# Side-chain swaps in an antibody against a CdiI domain protein

The target is a CdiI immunity protein domain-containing protein from Acidobacteriota.

Target sequence: MLKRRAAVKKRYGRFFDQVSEILFRNDPIGINFEDNTDEYEPEVETILPRLSECNSHEDVLLVVHEEFRKWFNGDAGPRTNYTRISQEIWDAWQRSELKSKTWQ

Starting antibody Fv, with heavy and light chains each numbered sequentially: VH: QVQLVQSGAEVVKPGASVKVSCKASGYIFGRATYHWVRQAPGQGLEWIGSIVLGKGNANYAQKFQGRATLTVDTSISTAYMELSRLRSDDTAVYYCTRWDFDPEVWMQVWGKGTTVTVSS VL: DIVMTQTPLSLSVTPGQPASISCKSSQSLEFSDGDTGVSWYLQKPGQSPQSLIYKLSNRFSGVPDRFSGSGSGTDFTLKISRVEAEDVGVYYCGQDYDSVKTFGSGTKVEIK

Computed backbone of the complex, before any changes:
Amino acid sequence: MLKRRAAVKKRYGRFFDQVSEILFRNDPIGINFEDNTDEYEPEVETILPRLSECNSHEDVLLVVHEEFRKWFNGDAGPRTNYTRISQEIWDAWQRSELKSKTWQ
Amino acid sequence: QVQLVQSGAEVVKPGASVKVSCKASGYIFGRATYHWVRQAPGQGLEWIGSIVLGKGNANYAQKFQGRATLTVDTSISTAYMELSRLRSDDTAVYYCTRWDFDPEVWMQVWGKGTTVTVSS
Amino acid sequence: DIVMTQTPLSLSVTPGQPASISCKSSQSLEFSDGDTGVSWYLQKPGQSPQSLIYKLSNRFSGVPDRFSGSGSGTDFTLKISRVEAEDVGVYYCGQDYDSVKTFGSGTKVEIK
């Protein structure tokens, strides 16, 4: 787990931290204690590799909700709880240098 | 290796409230939710509610909405369930169970239960 | 709240023989990604419940492989391939599909 997270952090650089901040600030599960800014890093780790498959905000919404469901089961809640989160991630992804790379 | 130690048996009068504690001890990992489940004598399991370890987001079964209150105190690794306006049919064993959100661990640990008897 | 209907209410089994317990939900428990939010629990006489199966068919650590879960949609089954004396107790199905969890009424398994 920690080895894979370190690899994803290295591959995605500051974008990892941007998405981590988006998830922490929005706190869809309620695990945020103000000081535990890395609390959603497991979800960031599994979301980021899937973003290259996304062609729209709606694709990101599906990916984000599916990954939260895998981590939290029914406590992830309905997909509509993730609309703002997925939009913020999509916007950050479109601005990132990572989106301009080849589709691999 | 995680253990849940629940508070001792309670005998209370109808109309009163009870607060049961559930302390997690031993080796504790990651992100979790505490669930409360009760079992009346000779009956099956009944889910009361859950609370996320964090800001304290809680969910309740419809039957307990407005009567049950779940809280956590992370500084002492303890979850609480308070049930108000007690009636004789609230007599039960109250279990806490901790469900981890780590798919590599994916563990559910149950406390030994706390007997609450509502008696006039 | 999602209703879980469990059958039979009790089951008497010869040691070494299979046992099968049915659970039916009031709505589909299938997530859009293919996972199913069904769990199974055992409460042995005089003990706290213990968790056996999560997400339809996954055994918790330490649960013997003679326990298997299956099903789809609203119909679910727990099978014990060869019942042993230590398997005596009350079995409950439950759902973790919704944020509000519910249990079946239980199935008492006894050795004949």

Nothing here is measured; every structure and outcome is a computed prediction.

## 1. Heavy G54→I

Heavy G54, in CDR-H2, grazes target G30, I31 and F33. The predicted change in binding for G54→I is a decrease, so the starting design remains the baseline.

Isoleucine rests against target I31 and F33, but heavy framework residue T74 loses its contact with F33. The branched side chain may displace existing packing, or restrict a turn that needs glycine's flexibility.

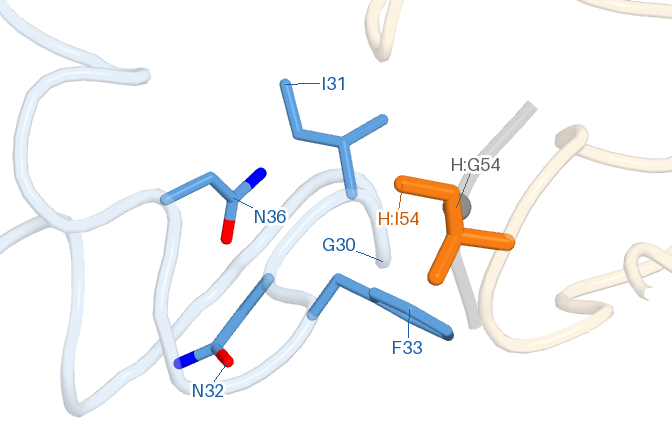
Heavy G54→I beside target G30, I31, N32 and F33, with the old side chain gray, the new one orange and target residues blue. Dashes in these pictures mark polar contacts in a single prediction; a bond that most other predictions lack is treated as absent in the text.

## 2. Heavy D102→Y

Heavy D102, in CDR-H3, has only a faint contact with target M1. Following D102→Y, the modelled complex is about equally stable, and the swap is not kept.

Tyrosine just reaches target W71, while heavy E104 comes away from M1. The ring probably buries too little surface to matter.

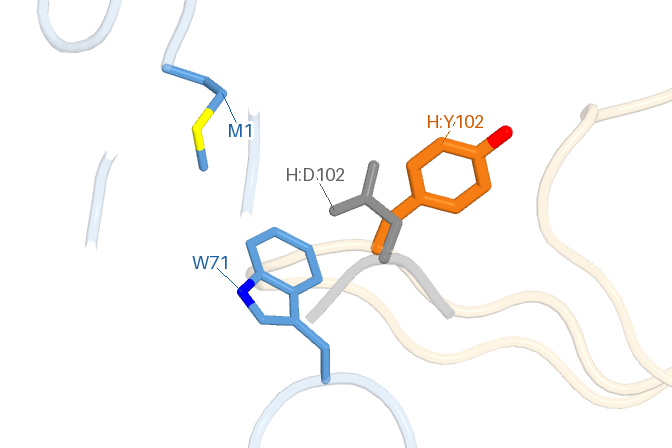
Heavy D102→Y with target M1 and W71.

## 3. Heavy E104→D and light Y97→A

Heavy E104 lies against target M1, and light Y97, in CDR-L3, skims target G74. For this variant, predicted affinity stays roughly level, leaving the baseline unchanged.

The shorter aspartate nearly loses M1. Light A97 makes a backbone hydrogen bond to target R69, and light S32 meets target E66. Either small gains and losses cancel, or neither original side chain contributes much here.

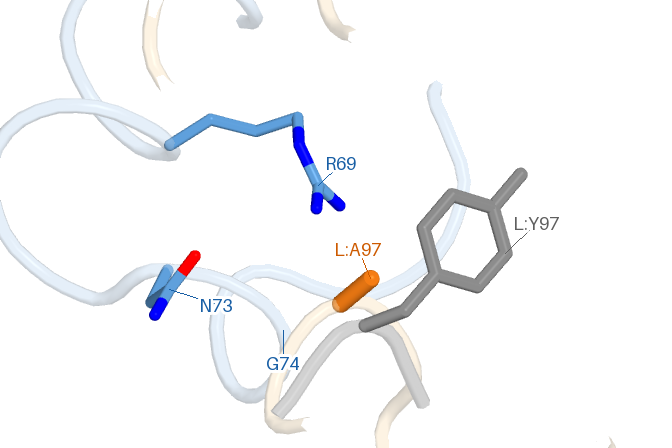
Light Y97→A with target R69, N73 and G74.

## 4. Light F31→L and light Y97→K

Light F31, in CDR-L1, sits against target R69 and N73, while light Y97 hardly reaches G74. This variant is expected to bind far less tightly than the baseline and is dropped.

No reliable bound arrangement emerges, so contacts cannot explain the loss. Lysine near target R69 could cause charge repulsion, but neither swap is tested separately.

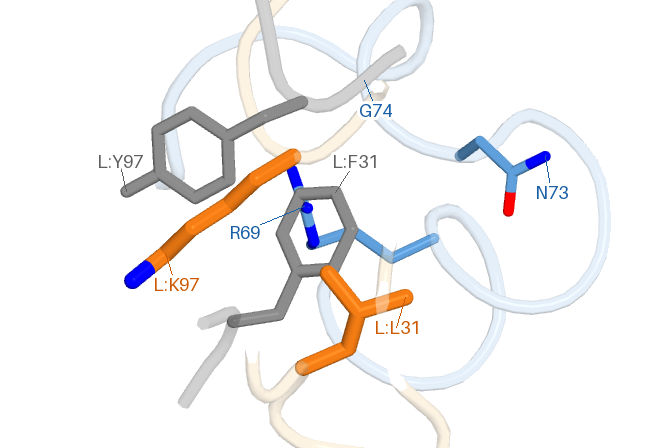
Light F31→L and Y97→K with target R69, N73 and G74.

## 5. Light D96→M

Light D96, in CDR-L3, touches and hydrogen-bonds to target N73, and shares a backbone hydrogen bond with G74. It also sits near the like charge of target D75. In the prediction, D96→M appears to impair binding, so aspartate stays.

Methionine preserves the packing and backbone bond, and light Y97 gains a backbone bond to target R69, but the hydrogen bond to N73 disappears. That loss may outweigh any relief from repulsion.

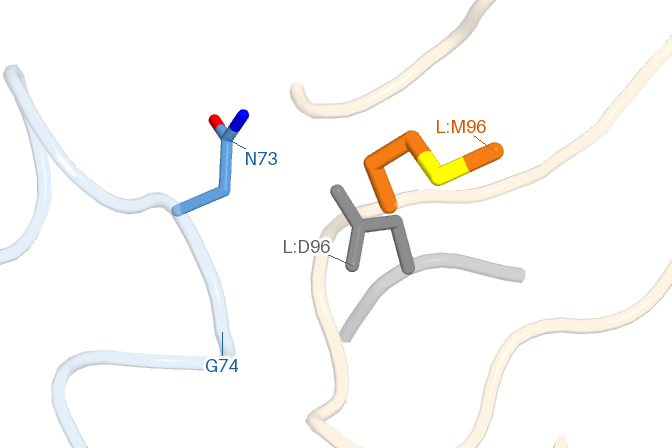
Light D96→M with target N73 and G74.

## 6. Heavy R31→Q and heavy G56→E

Heavy R31, in CDR-H1, lies against target I31, E39, P42 and F72, hydrogen-bonds to the E39 backbone and forms a salt bridge with E43. Heavy G56, in CDR-H2, brushes target G30. The computed change in binding is a large decrease, and both swaps are discarded.

The antibody cannot be placed with confidence. Glutamine removes a positive charge beside acidic target residues and glutamate adds a negative one, so either could contribute.

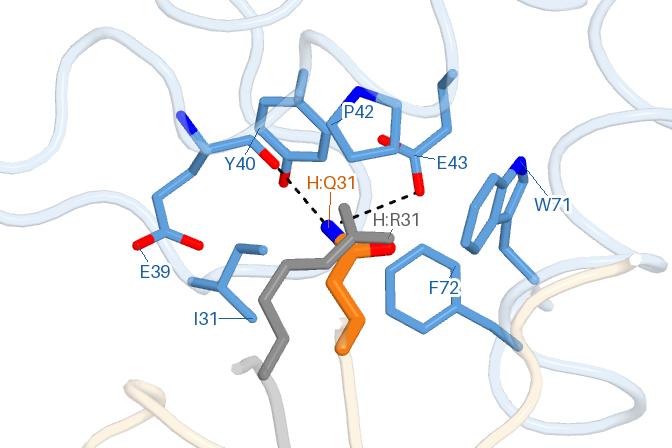
Heavy R31→Q with target I31, E39, P42, E43 and F72.

## 7. Light S99→T

Light S99, in CDR-L3, makes glancing contact with target G74 and D75. Following S99→T, the complex is predicted to be about as stable as before, and serine stays.

Threonine also grazes target G77, while heavy R31 loses its packing against P42. An extra methyl group seems to offer little at this loosely engaged position.

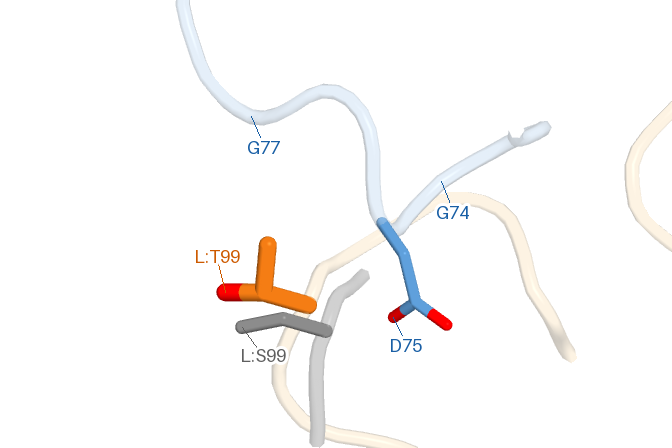
Light S99→T with target G74, D75 and G77.

## 8. Heavy R31→K and heavy G54→D

Heavy R31 pairs with target E43 and bonds to the E39 backbone; heavy G54 lightly touches target G30, I31 and F33. For this variant, predicted affinity falls sharply, and the baseline stands.

There is no dependable complex to inspect. Lysine retains the charge but lacks arginine's flat, hydrogen-bonding guanidinium group, while aspartate brings a charge near hydrophobic target side chains. Both are plausible causes.

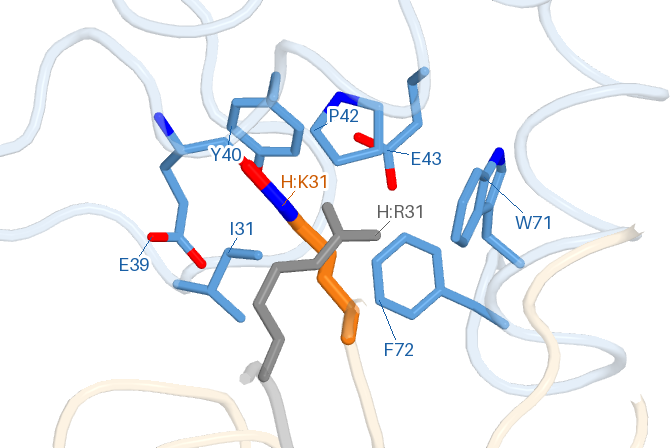
Heavy R31→K with target I31, E39, P42, E43 and F72.

## 9. Heavy I28→T and light F31→Y

Heavy I28, in CDR-H1, has no lasting contact with the target, and light F31 leans on target R69 and N73. This variant is expected to bind about as well as the baseline and is not adopted.

Heavy T28 remains out of contact. Light Y31 keeps the R69 packing and hydrogen-bonds to N73, light Y97 gains a backbone bond to R69, and light D96 no longer sits close to target D75. These changes look helpful, but new hydrogen bonds may only replace ones made with water.

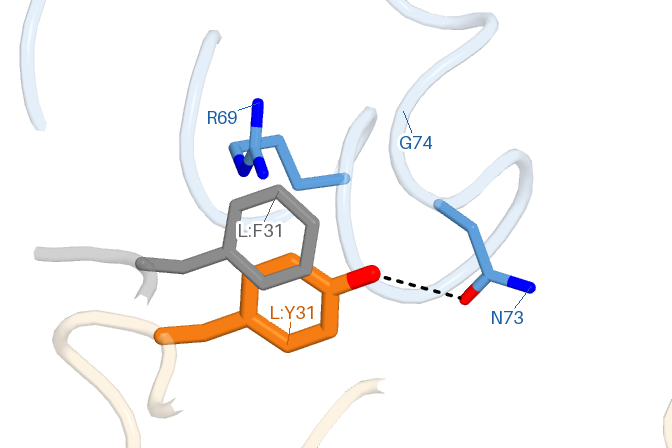
Light F31→Y with target R69, N73 and G74.

## 10. Heavy R31→N

This swap alone replaces the arginine that spans target I31, E39, P42 and F72 and pairs with E43. R31→N appears to impair predicted binding severely, so arginine stays.

The modelled binding position is uncertain, but the loss belongs to a single swap. Short, neutral asparagine probably cannot supply the reach or charge that this acidic, partly hydrophobic patch favors.

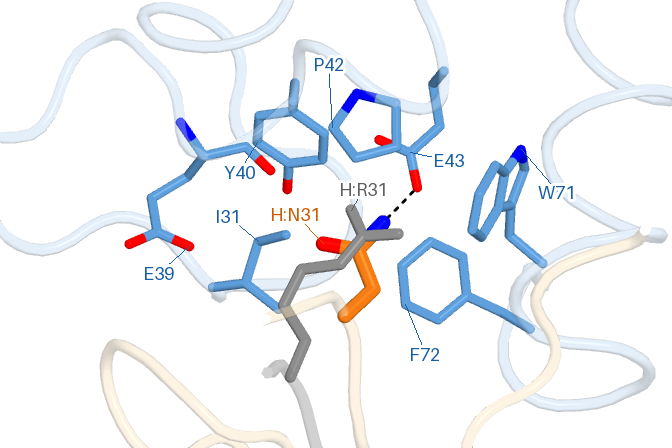
Heavy R31→N with target I31, E39, P42, E43 and F72.

## 11. Heavy R31→H and light K55→Y

Heavy R31 engages the patch around target E39 and E43, while light K55, in CDR-L2, rests on target N73. The predicted change in binding is a steep decrease, and neither swap is kept.

No trustworthy structure results. Histidine is shorter than arginine and mostly uncharged, and losing arginine alone is enough for a large drop in variant 10. The effect of light K55→Y remains unknown.

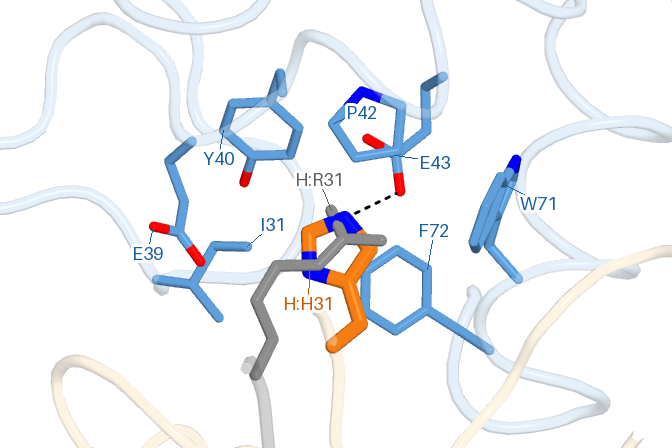
Heavy R31→H with target I31, E39, P42, E43 and F72.

## 12. Heavy G56→L and light D33→Y

Heavy G56 just reaches target G30, and light D33, in CDR-L1, contacts target E66. Following these swaps, the modelled complex is less stable, so the baseline holds.

Tyrosine spreads across target E66, R69 and K70, bonding to the backbones of the latter two, and light Y97 adds a backbone bond to R69. Leucine finds no steady partner, however, and neighboring heavy K55 loses its backbone bond to target G30 and its contact with N32. Disturbing CDR-H2 may cost more than the light chain gains, though the swaps are not separated.

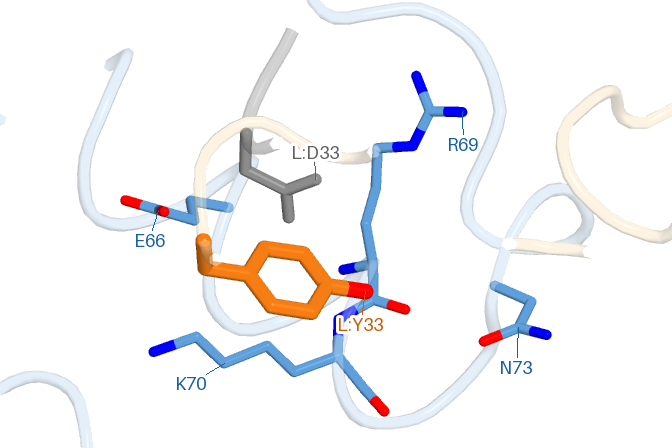
Light D33→Y with target E66, R69, K70 and N73.

## 13. Heavy V52→S and light D35→Y

Heavy V52, in CDR-H2, sits against target I29; light D35, in CDR-L1, has no consistent target contact. For this variant, predicted affinity rises, and it becomes the baseline.

Serine nestles against target I29 and G30 and hydrogen-bonds to their backbones, while tyrosine lies on target K70. Heavy T33 and H35 gain hydrogen bonds to target D75, and heavy N57 bonds to the P28 backbone, although heavy K55 loses its salt bridge with D27.

A small hydroxyl side chain may let the target loop settle closer, and an aromatic ring suits lysine's long hydrocarbon stem. Either swap, or both, could account for the gain.

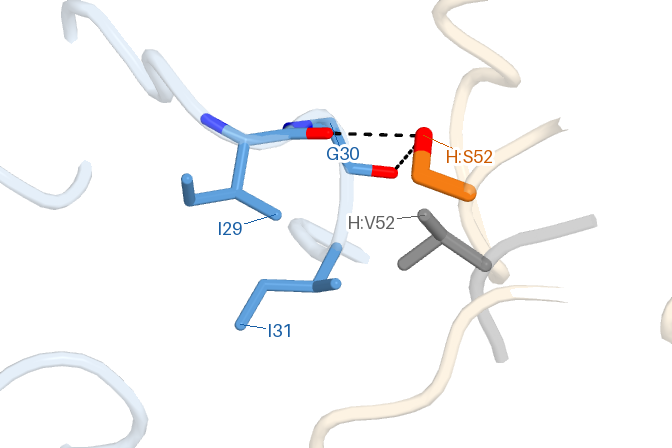
Heavy V52→S with target I29, G30 and I31.

## 14. Heavy G30→T

Heavy G30, in CDR-H1, only skims target F33 and E39. The G30→T variant is expected to bind more tightly than the baseline and replaces it.

Threonine presses against F33 and hydrogen-bonds to E39. Its methyl and hydroxyl groups probably suit this pairing of an aromatic ring and an acid. Elsewhere, light Y97 settles against target R69, while light D33 and K55 lose their packing against target E66 and N73, respectively.

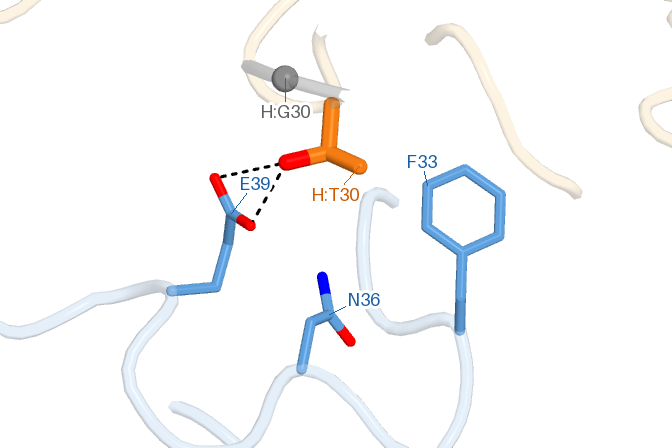
Heavy G30→T with target F33, N36 and E39.

## 15. Heavy S50→Y and light F31→L

Heavy S50, in CDR-H2, scarcely reaches target D75, and light F31 now rests on target R69. Together the swaps appear to improve predicted binding, and both are kept.

Tyrosine lies against D75 and hydrogen-bonds to its backbone, while leucine contacts target E66. Heavy K55, heavy N57 and light S99 gain packing against target G30, I29 and G77, respectively. Tyrosine may fill a gap left by serine, but its contribution is not isolated. Light F31→L also occurs in variant 4, so the loss there probably reflects the accompanying swap or the different baseline.

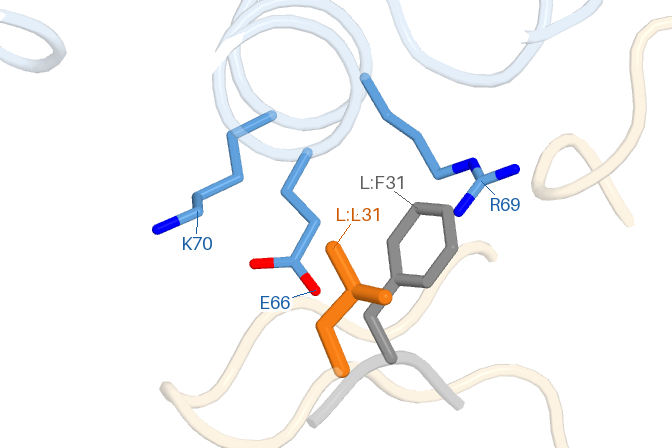
Light F31→L with target E66, R69 and K70.

## The resulting design

Variant 15 is the best overall, with predicted binding far stronger than at the start. It carries heavy G30→T, S50→Y and V52→S, plus light F31→L and D35→Y.

Final sequences: VH: QVQLVQSGAEVVKPGASVKVSCKASGYIFTRATYHWVRQAPGQGLEWIGYISLGKGNANYAQKFQGRATLTVDTSISTAYMELSRLRSDDTAVYYCTRWDFDPEVWMQVWGKGTTVTVSS VL: DIVMTQTPLSLSVTPGQPASISCKSSQSLELSDGYTGVSWYLQKPGQSPQSLIYKLSNRFSGVPDRFSGSGSGTDFTLKISRVEAEDVGVYYCGQDYDSVKTFGSGTKVEIK

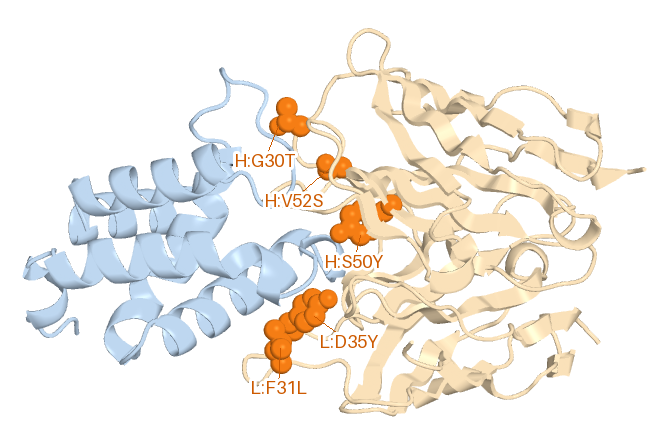
The whole final complex, with the target pale blue, the antibody pale orange and side chains that differ from the start as orange spheres.

## What this target wants from a binder

The predictions favor arginine at heavy 31, which in the final model forms salt bridges with target E39 and E43 and lies against I31, P42 and F72. Beside it, they favor threonine at heavy 30, the only gain traced to a single swap.

The target's P28–G30 backbone suits small polar partners, heavy S52 and N57. Target D75 is met by hydrogen bonds from heavy T33, H35 and Y50 and by the positive charge of light K101. Along target E66–G74, the favored design uses hydrophobic light L31, aromatic Y35 and Y97, and polar D96. Support for heavy S52 and Y50 and light L31 and Y35 comes only from paired swaps.

The predictions argue against replacing heavy R31, putting methionine at light 96, or adding bulk at heavy G54 and, less certainly, G56. They favor new contacts that leave the arginine anchor and the CDR-H2 backbone bonds in place.